Editing a nanobody against a bacterial putative pterin-4-alpha-carbinolamine dehydratase

The target is a putative pterin-4-alpha-carbinolamine dehydratase from bacteria: MSAPDNHVLDQDELRAALERLDGWTLEGDRLRKRFELADFRAAIAFMVRVAFDAERLGHHPNWSNVYKTVDVEIWSHDLGGVSALCVELAQAMDDAAASSR

The starting nanobody, numbered sequentially along its chain, is: EVQLVESGGGVVQPGGSLRLSCAASGFTFSKYFMSWVRQAPGKGPEWVSYISPRFLIKRYADSVKGRFTISRDNSKNTLYLQMNSLRPEDTALYYCAKPPEGAGLWKLELSSQGTLVTVSS

A model of the two together, with the target as the first chain:
């Protein structure tokens, strides 16, 4: 059975997704956000929680951590843009940040 | 155990409408992309549509665009397919499908009996 096509979101879908996400920006066909957690332990806990969602989705962020800051970039390398998986991972990150005070 | 149970199929005239339902259990429905797949007599399975967990991102096969609408109700663990302007070529056994963990949107596995839609005059 053939797999469904994975597509770069059209402009309406992307706009709607950015309106629902908290503080994400689109830069060069990539979603970007900087998270500021309460401290280093909160930043690590956030990243660990996100790792579970990323593995479930089969889609992983490009990110870095310095102290309490996590910088994130999400795109589909194969598609060259933002896909449905990208926005779902971004939402999972927003949810995880809300839990990691 | 993952269970997907389709319903709402039947016999309908060309131009008619049907609404399919898929009751899901045994997994966290709200976290998964869900798809509809159909198999016409003598043909291989054909992907019809998918819907994202929360952003209502929807995609459709070209053959059904503008006529079919996928939707979901995460509080009821239920997936829907509204089929309008039905044509004889829409006759098929319809299945809902969940992607395997980590597979993204591909490698759909059919694990249900489906619901039969027959479009004939």
């Amino acid at each position: 059975m053939s797999a469904p096509d994975n597509h770069v979101l059209d402009q309406d879908e992307l706009r709607a997704a950015l309106e629902r996400l908290d503080g994400w920006t689109l830069e060069g066909d990539r979603l970007r956000k900087r998270f500021e957690l309460a401290d280093f332990r909160a930043a690590i806990a956030f990243m660990v929680r996100v790792a579970f969602d990323a593995e479930r989705l089969g889609h992983h962020p490009n990110w870095s951590n310095v102290y309490k800051t996590v910088d994130v970039e999400i795109w589909s390398h194969d598609l060259g843009g933002v896909s449905a998986l990208c926005v779902e991972l971004a939402q999972a990150m927003d949810d995880a940040a809300a839990s990691s005070r | 155990e993952v269970q997907l149970v389709e319903s709402g199929g039947g016999v309908v005239q060309p131009g008619g409408s049907l609404r399919l339902s898929c009751a899901a259990s045994g997994f966290t429905f709200s976290k998964y992309f869900m798809s509809w797949v159909r198999q016409a007599p003598g043909k291989g399975p054909e992907w019809v549509s998918y819907i994202s967990p929360r952003f209502l991102i929807k995609r459709y096969a070209d053959s059904v665009k503008g006529r079919f609408t996928i939707s979901r109700d995460n509080s009821k663990n239920t997936l829907y397919l509204q089929m309008n302007s039905l044509r004889p070529e829409d006759t098929a056994l319809y299945y809902c499908a969940k992607p395997p963990e980590g597979a993204g949107l591909w490698k759909l596995e059919l694990s249900s009996q489906g619901t039969l839609v027959t479009v004939s005059s």

All structures and binding outcomes here are computed predictions, and none has been measured.

The first candidate changes binder arginine 54 to serine, which is predicted to leave binding about as tight as before. Arg54 forms a salt bridge with target Asp95 and a backbone hydrogen bond to target Arg20. Serine instead hydrogen-bonds to target Glu88, while binder Lys31 gains a salt bridge with target Asp53, so gains may offset losses. The starting design remains the template, the best design so far, on which each candidate is built and against which it is judged.

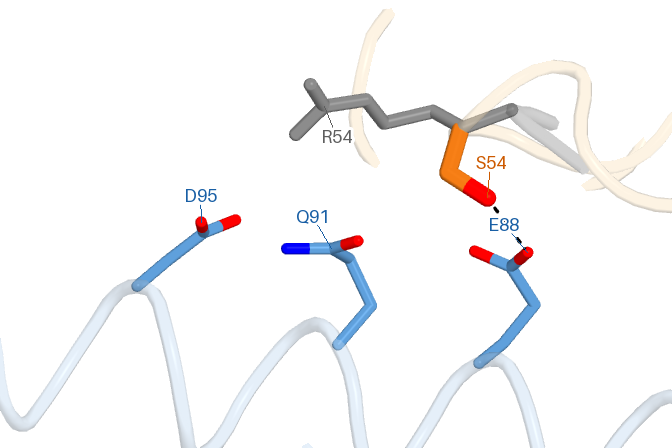
Arginine 54 (gray) to serine (orange), with target Glu88, Gln91 and Asp95 (blue). Throughout, dashed lines are the polar contacts of just the one model drawn; the discussion ignores those that don't recur across predictions.

Changing binder proline 53 to lysine has greatly weakened binding as its predicted consequence. Pro53 rests against target Glu88. Lysine might seem a natural partner for that acid, but the candidate cannot be placed reliably on the target. Perhaps the loop depends on proline's rigidity.

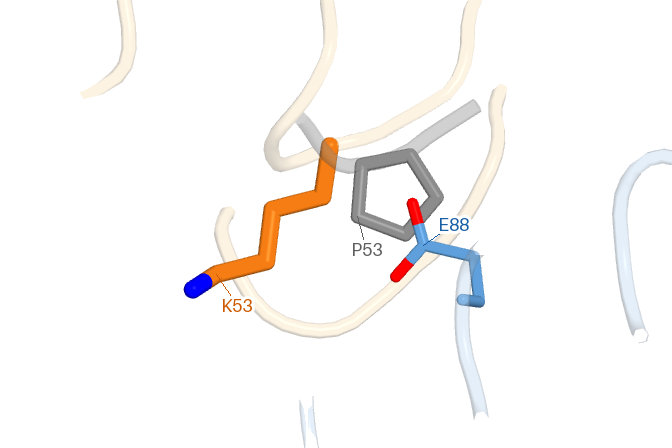
Proline 53 to lysine, beside target Glu88.

The binder bearing phenylalanine 33 to leucine and arginine 59 to leucine is expected to stick far worse than the template. Phe33 lies against target Ala84 and Leu85, while Arg59 touches target His7 and pairs with target Glu13. The edits remove an aromatic ring and a charge together, and no dependable structure emerges to show which matters more.

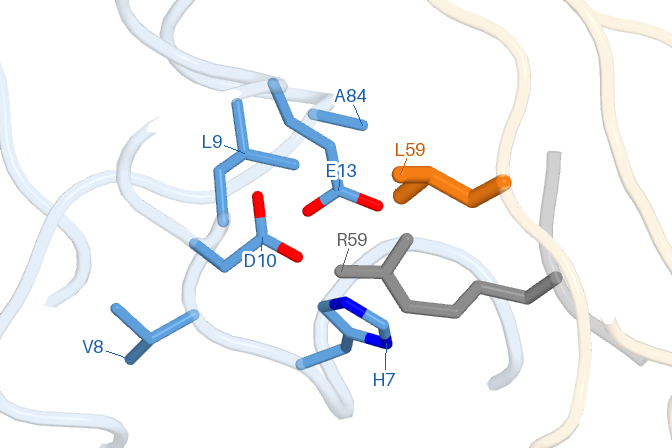
Arginine 59 to leucine, near target His7, Leu9 and Glu13.

By the model's reckoning, the candidate with glutamate 101 to aspartate and alanine 103 to serine is a stronger binder than the template. Either acid at 101 lies against target Arg56, and neither residue at 103 makes a lasting contact, so the contacts do not explain the gain. Both edits enter the template.

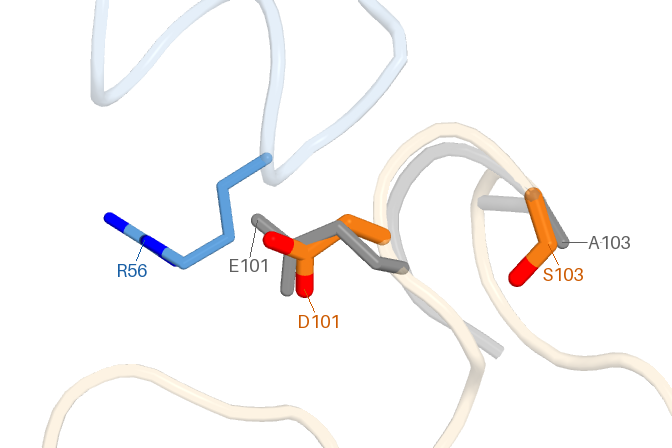
Glutamate 101 to aspartate and alanine 103 to serine, with target Arg56.

It seems from the prediction that leucine 56 to glycine, placed in the template, favors binding. Leucine leans on target Arg20, whereas glycine only grazes target Glu88. Elsewhere, binder Trp47 gains contacts with target Ser2 and Asp5, while binder Gly102 loses its backbone bond to target Arg56 and binder Leu105 leaves target Leu85. Glycine's flexible backbone may let its loop settle more comfortably. The edit is carried forward.

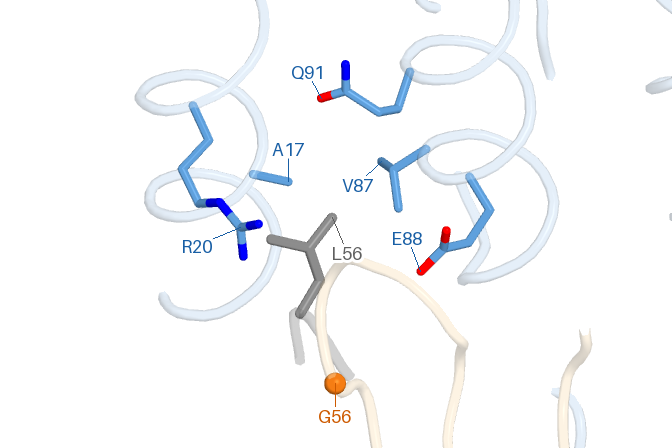
Leucine 56 to glycine, near target Arg20, Val87 and Glu88.

Together, tryptophan 106 to leucine and leucine 108 to methionine are predicted to leave the binder holding about as tightly. Position 106 only brushes the target's N-terminal stretch with either residue. Met108 touches target Met1 more lightly than leucine does, and binder Trp47 loses its new contacts with target Ser2 and Asp5. This region appears forgiving, and the template stays as it is.

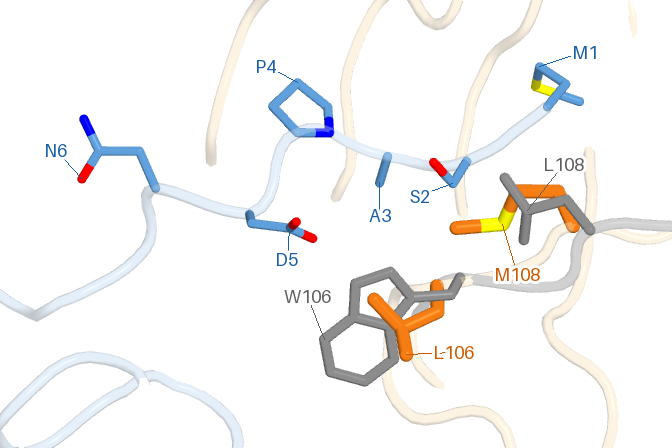
Tryptophan 106 to leucine and leucine 108 to methionine, along target Met1 to Asn6.

For binder serine 52 to arginine with phenylalanine 55 to asparagine, the computed consequence is much weaker binding. Ser52 hydrogen-bonds to target Glu88, and Phe55 nestles among target Ala17, Arg20, Leu21, Val87, Glu88 and Gln91. The candidate has no trustworthy bound arrangement. Crowding at 52, loss of the ring at 55, or both could be responsible.

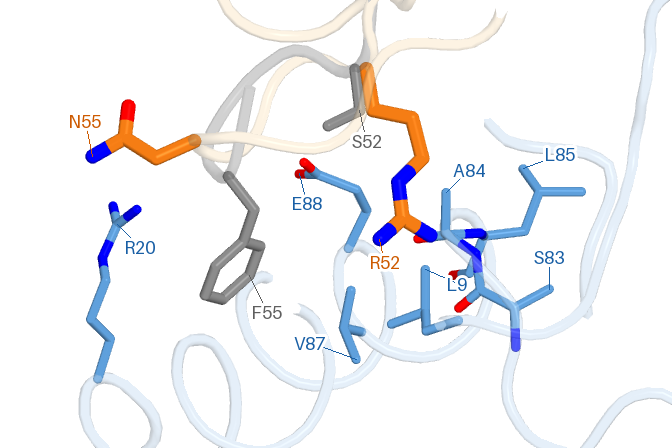
Serine 52 to arginine and phenylalanine 55 to asparagine, overlaid on the template's pose near target Arg20, Val87 and Glu88.

The binder bearing tyrosine 50 to arginine is modelled as sticking about as well as the template. Tyr50 rests on target Pro4 and hydrogen-bonds to the backbone of target Asp5, while arginine merely skims that stretch. Binder Leu105 regains target Leu85, which may compensate. The edit is not kept.

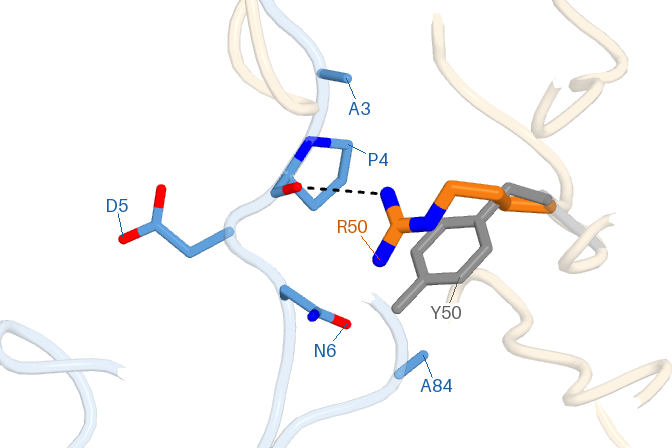
Tyrosine 50 to arginine, beside target Pro4, Asp5 and Asn6.

By the model's reckoning, phenylalanine 55 to lysine makes a far weaker binder. The ring's contacts across the target's helices vanish, and lysine finds no steady partner. Binder Ser52 also loses target Glu88. New salt bridges from binder Lys31 to target Asp53 and binder Arg54 to target Glu88 apparently cannot replace the lost packing.

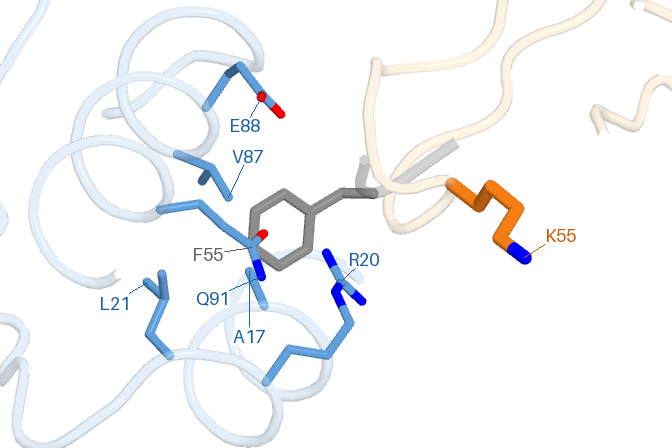
Phenylalanine 55 to lysine, with target Ala17, Arg20, Leu21 and Val87.

Placed alone in the template, phenylalanine 33 to leucine seems strongly unfavorable to predicted binding. Phe33 here contacts target Leu57, Ala84, Leu85 and Glu88, while leucine holds none of them steadily. Binder Trp47 and Tyr50 also lose contacts with target Asp5. Being hydrophobic appears insufficient here without the ring's reach and flat face.

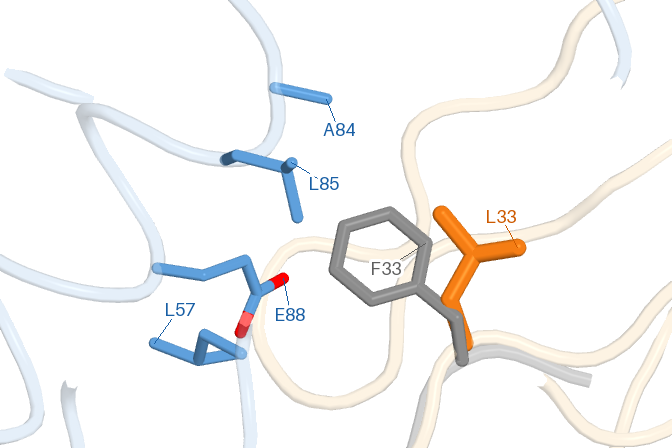
Phenylalanine 33 to leucine, with target Leu57, Ala84, Leu85 and Glu88.

Tryptophan 106 to histidine is predicted to leave the binder holding the target more tightly. Tryptophan only grazes target Ala3, Pro4 and Asn6, and histidine has no lasting contact, so the benefit is probably indirect. Binder Trp47 now lies against target Met1 and Ser2, and binder Arg59 bonds to the backbone of target Asp5, although binder Trp47 and Tyr50 each give up a hydrogen bond. The smaller ring may let the target's N-terminus settle differently. His106 joins the template.

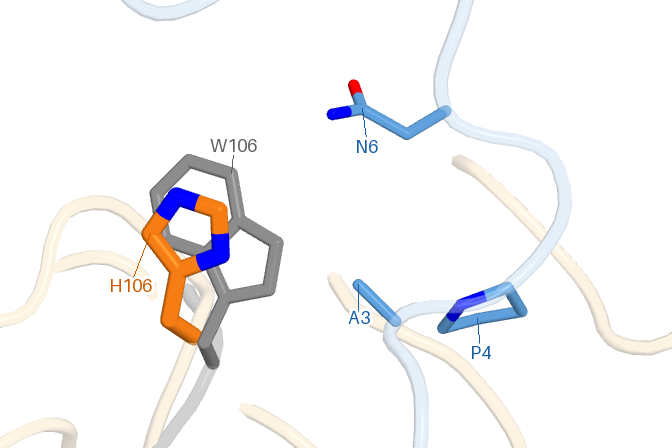
Tryptophan 106 to histidine, near target Ala3, Pro4 and Asn6.

The expected consequence of binder phenylalanine 33 to arginine with tyrosine 50 to histidine is greatly weakened binding. Phe33's packing around target Leu85 and Tyr50's hydrogen bond to target Asn6 disappear, and both new residues only brush target Ala3 and Pro4. A charge probably suits Phe33's largely nonpolar patch poorly, though the two edits are not separated.

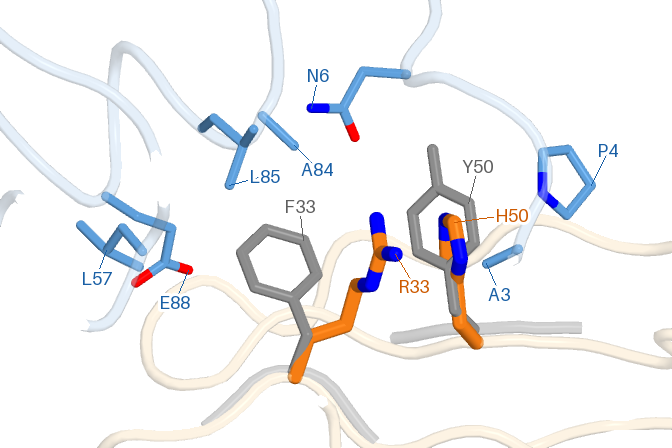
Phenylalanine 33 to arginine and tyrosine 50 to histidine, with target Pro4, Asn6, Ala84 and Leu85.

The binder bearing phenylalanine 55 to tyrosine is predicted to stick far worse than the template. Tyrosine touches and hydrogen-bonds to target Arg20 and Gln91, but loses target Ala17, Leu21, Val87 and Glu88. Binder Ser52 also loses its bond to target Glu88. The added hydroxyl likely keeps the ring from seating among the nonpolar side chains.

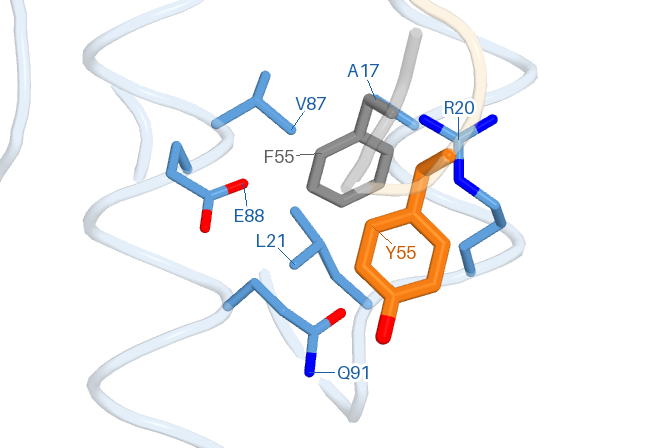
Phenylalanine 55 to tyrosine, with target Arg20, Leu21, Val87 and Gln91.

By the model's reckoning, the candidate with glycine 102 to serine and glycine 104 to methionine is a much weaker binder. Gly102 bonds backbone to backbone with target Glu55, and Gly104 lightly touches target Leu57, Gly58 and Leu85. Neither replacement keeps a steady contact. Added side chains may alter this loop's shape or block its close approach.

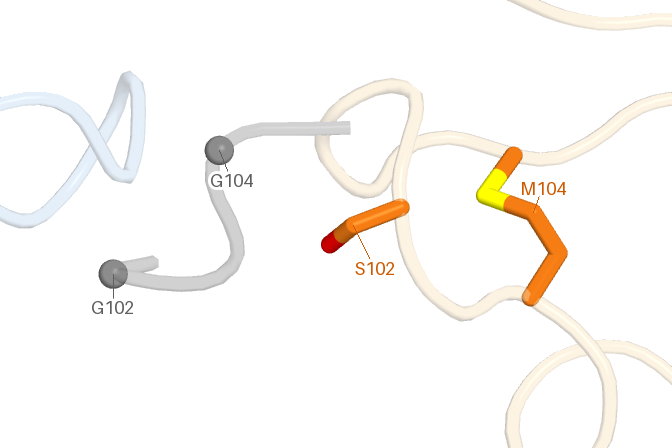
Glycine 102 to serine and glycine 104 to methionine, with the template overlaid on the candidate's pose.

It seems from the computation that aspartate 101 to tyrosine, placed in the template, is unfavorable to binding. Tyrosine still meets target Arg56 and adds target Glu55, and its loop gains backbone bonds. However, binder Phe33 loses target Leu57, and binder Trp47 loses target Met1 and Ser2. These losses, or the removal of a negative charge beside target Arg56, may outweigh the gains.

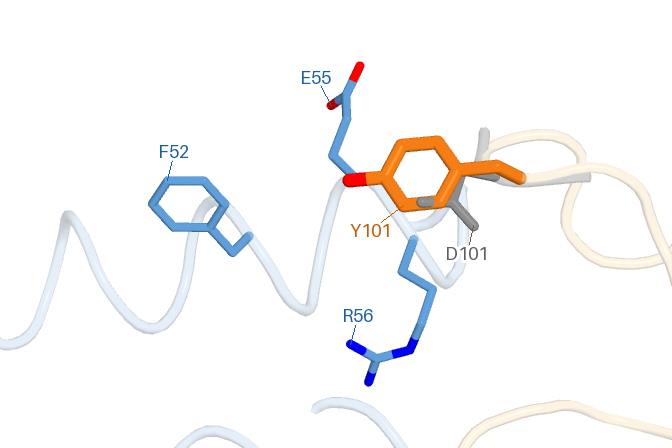
Aspartate 101 to tyrosine, near target Phe52, Glu55 and Arg56.

On its own, phenylalanine 55 to asparagine is expected to leave the binder holding far less tightly. Asparagine hydrogen-bonds to target Arg20 and Glu88 and touches target Val87, but gives up target Ala17, Leu21 and Gln91. As with lysine and tyrosine, new polar contacts seem a poor exchange for a well-seated phenyl ring.

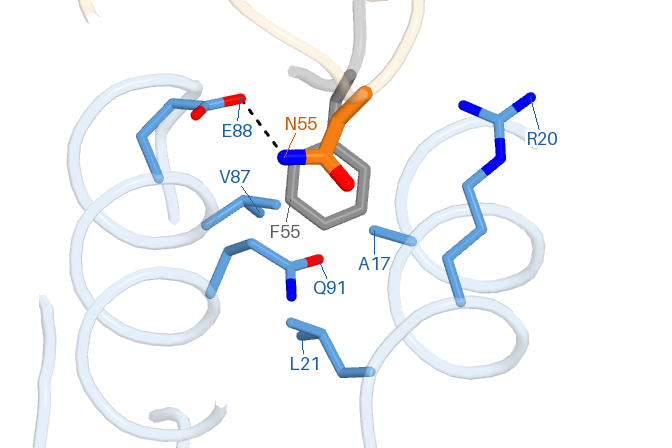
Phenylalanine 55 to asparagine, with target Arg20, Val87 and Glu88.

Changing binder arginine 59 to lysine has weakened binding as its modelled consequence. Arginine pairs with target Glu13, bonds to the backbone of target Asp5 and lies against target Asp5 and His7. Lysine keeps only the His7 contact, and binder Lys65 loses its salt bridge with target Asp5. The charge is unchanged, so arginine's broad, branched tip probably matters for reaching several partners.

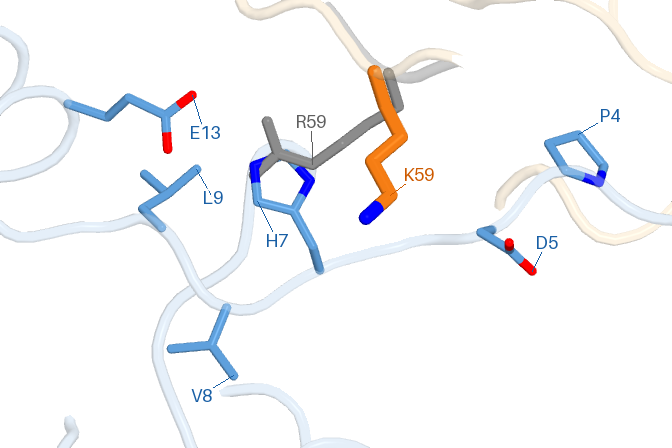
Arginine 59 to lysine, with target Asp5, His7 and Glu13.

The binder bearing tyrosine 32 to glutamine and glycine 102 to glutamine is computed to stick far worse than the template. Gln32 still meets target Arg56, and Gln102 keeps the backbone bond to target Glu55 while adding further contacts with it. Binder Trp47 loses target Ser2, and binder Arg59 loses its bond to target Asp5, but the contacts do not readily explain so large a drop.

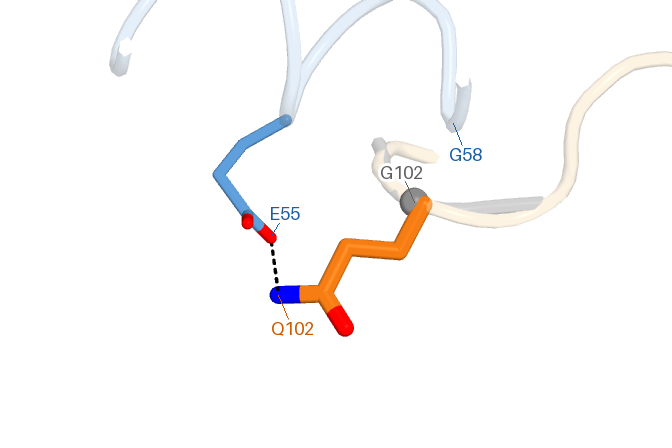
Glycine 102 to glutamine, beside target Glu55 and Gly58.

By the model's reckoning, phenylalanine 33 to tyrosine with serine 52 to arginine gives a far weaker binder. Both original residues touch target Glu88, with Phe33 also covering the adjoining nonpolar patch. Extra bulk may crowd this spot, but the candidate's placement is too uncertain to tell, and neither edit is tested alone.

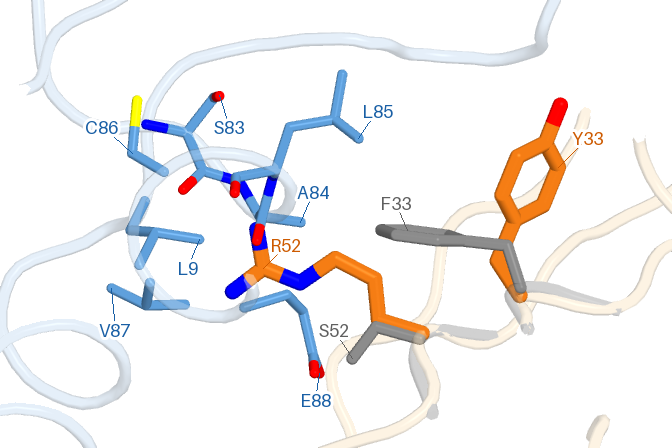
Phenylalanine 33 to tyrosine and serine 52 to arginine, overlaid on the template's pose near target Ala84, Leu85 and Glu88.

The best design combines leucine 56 to glycine, glutamate 101 to aspartate, alanine 103 to serine and tryptophan 106 to histidine. Its interface is modelled with confidence, and it is predicted to bind far better than the starting nanobody. Its sequence is: EVQLVESGGGVVQPGGSLRLSCAASGFTFSKYFMSWVRQAPGKGPEWVSYISPRFGIKRYADSVKGRFTISRDNSKNTLYLQMNSLRPEDTALYYCAKPPDGSGLHKLELSSQGTLVTVSS

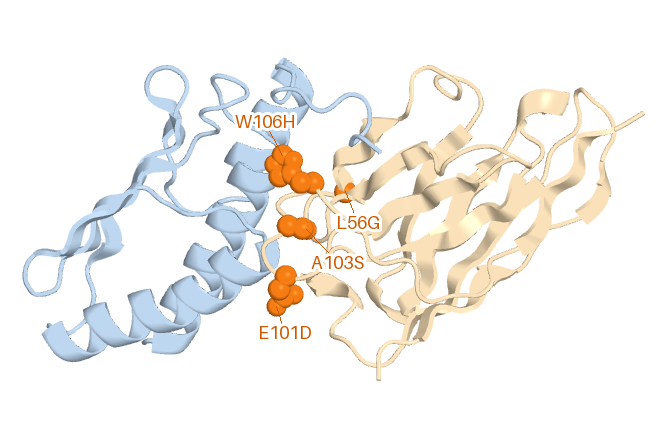
The final complex, with the target pale blue, the binder pale orange and the side chains that differ from the start as orange spheres.

The predictions favor a binder anchored by two phenylalanines. Binder Phe55 sits among target Ala17, Arg20, Leu21 and Val87, and binder Phe33 covers target Leu57, Ala84 and Leu85. Nearby, compact Ser52 and Pro53 on the binder meet target Glu88, and every candidate with a long basic residue at either position fares much worse. Arginine is preferred to lysine at binder position 59, where it links target Asp5 and Glu13. Near target Glu55 and Arg56, the favored binder loop has aspartate at 101, serine at 103 and glycines at 102 and 104, though much of that evidence comes from paired edits.

The predicted gains come from lightly engaged binder positions, including smaller residues at 56 and 106, while positions 50, 54 and 108 tolerate the replacements tried. The predictions disfavor replacing either phenylalanine, even with a similar residue, adding bulk to the binder's 101 to 104 loop, and trading close nonpolar packing for extra hydrogen bonds or salt bridges.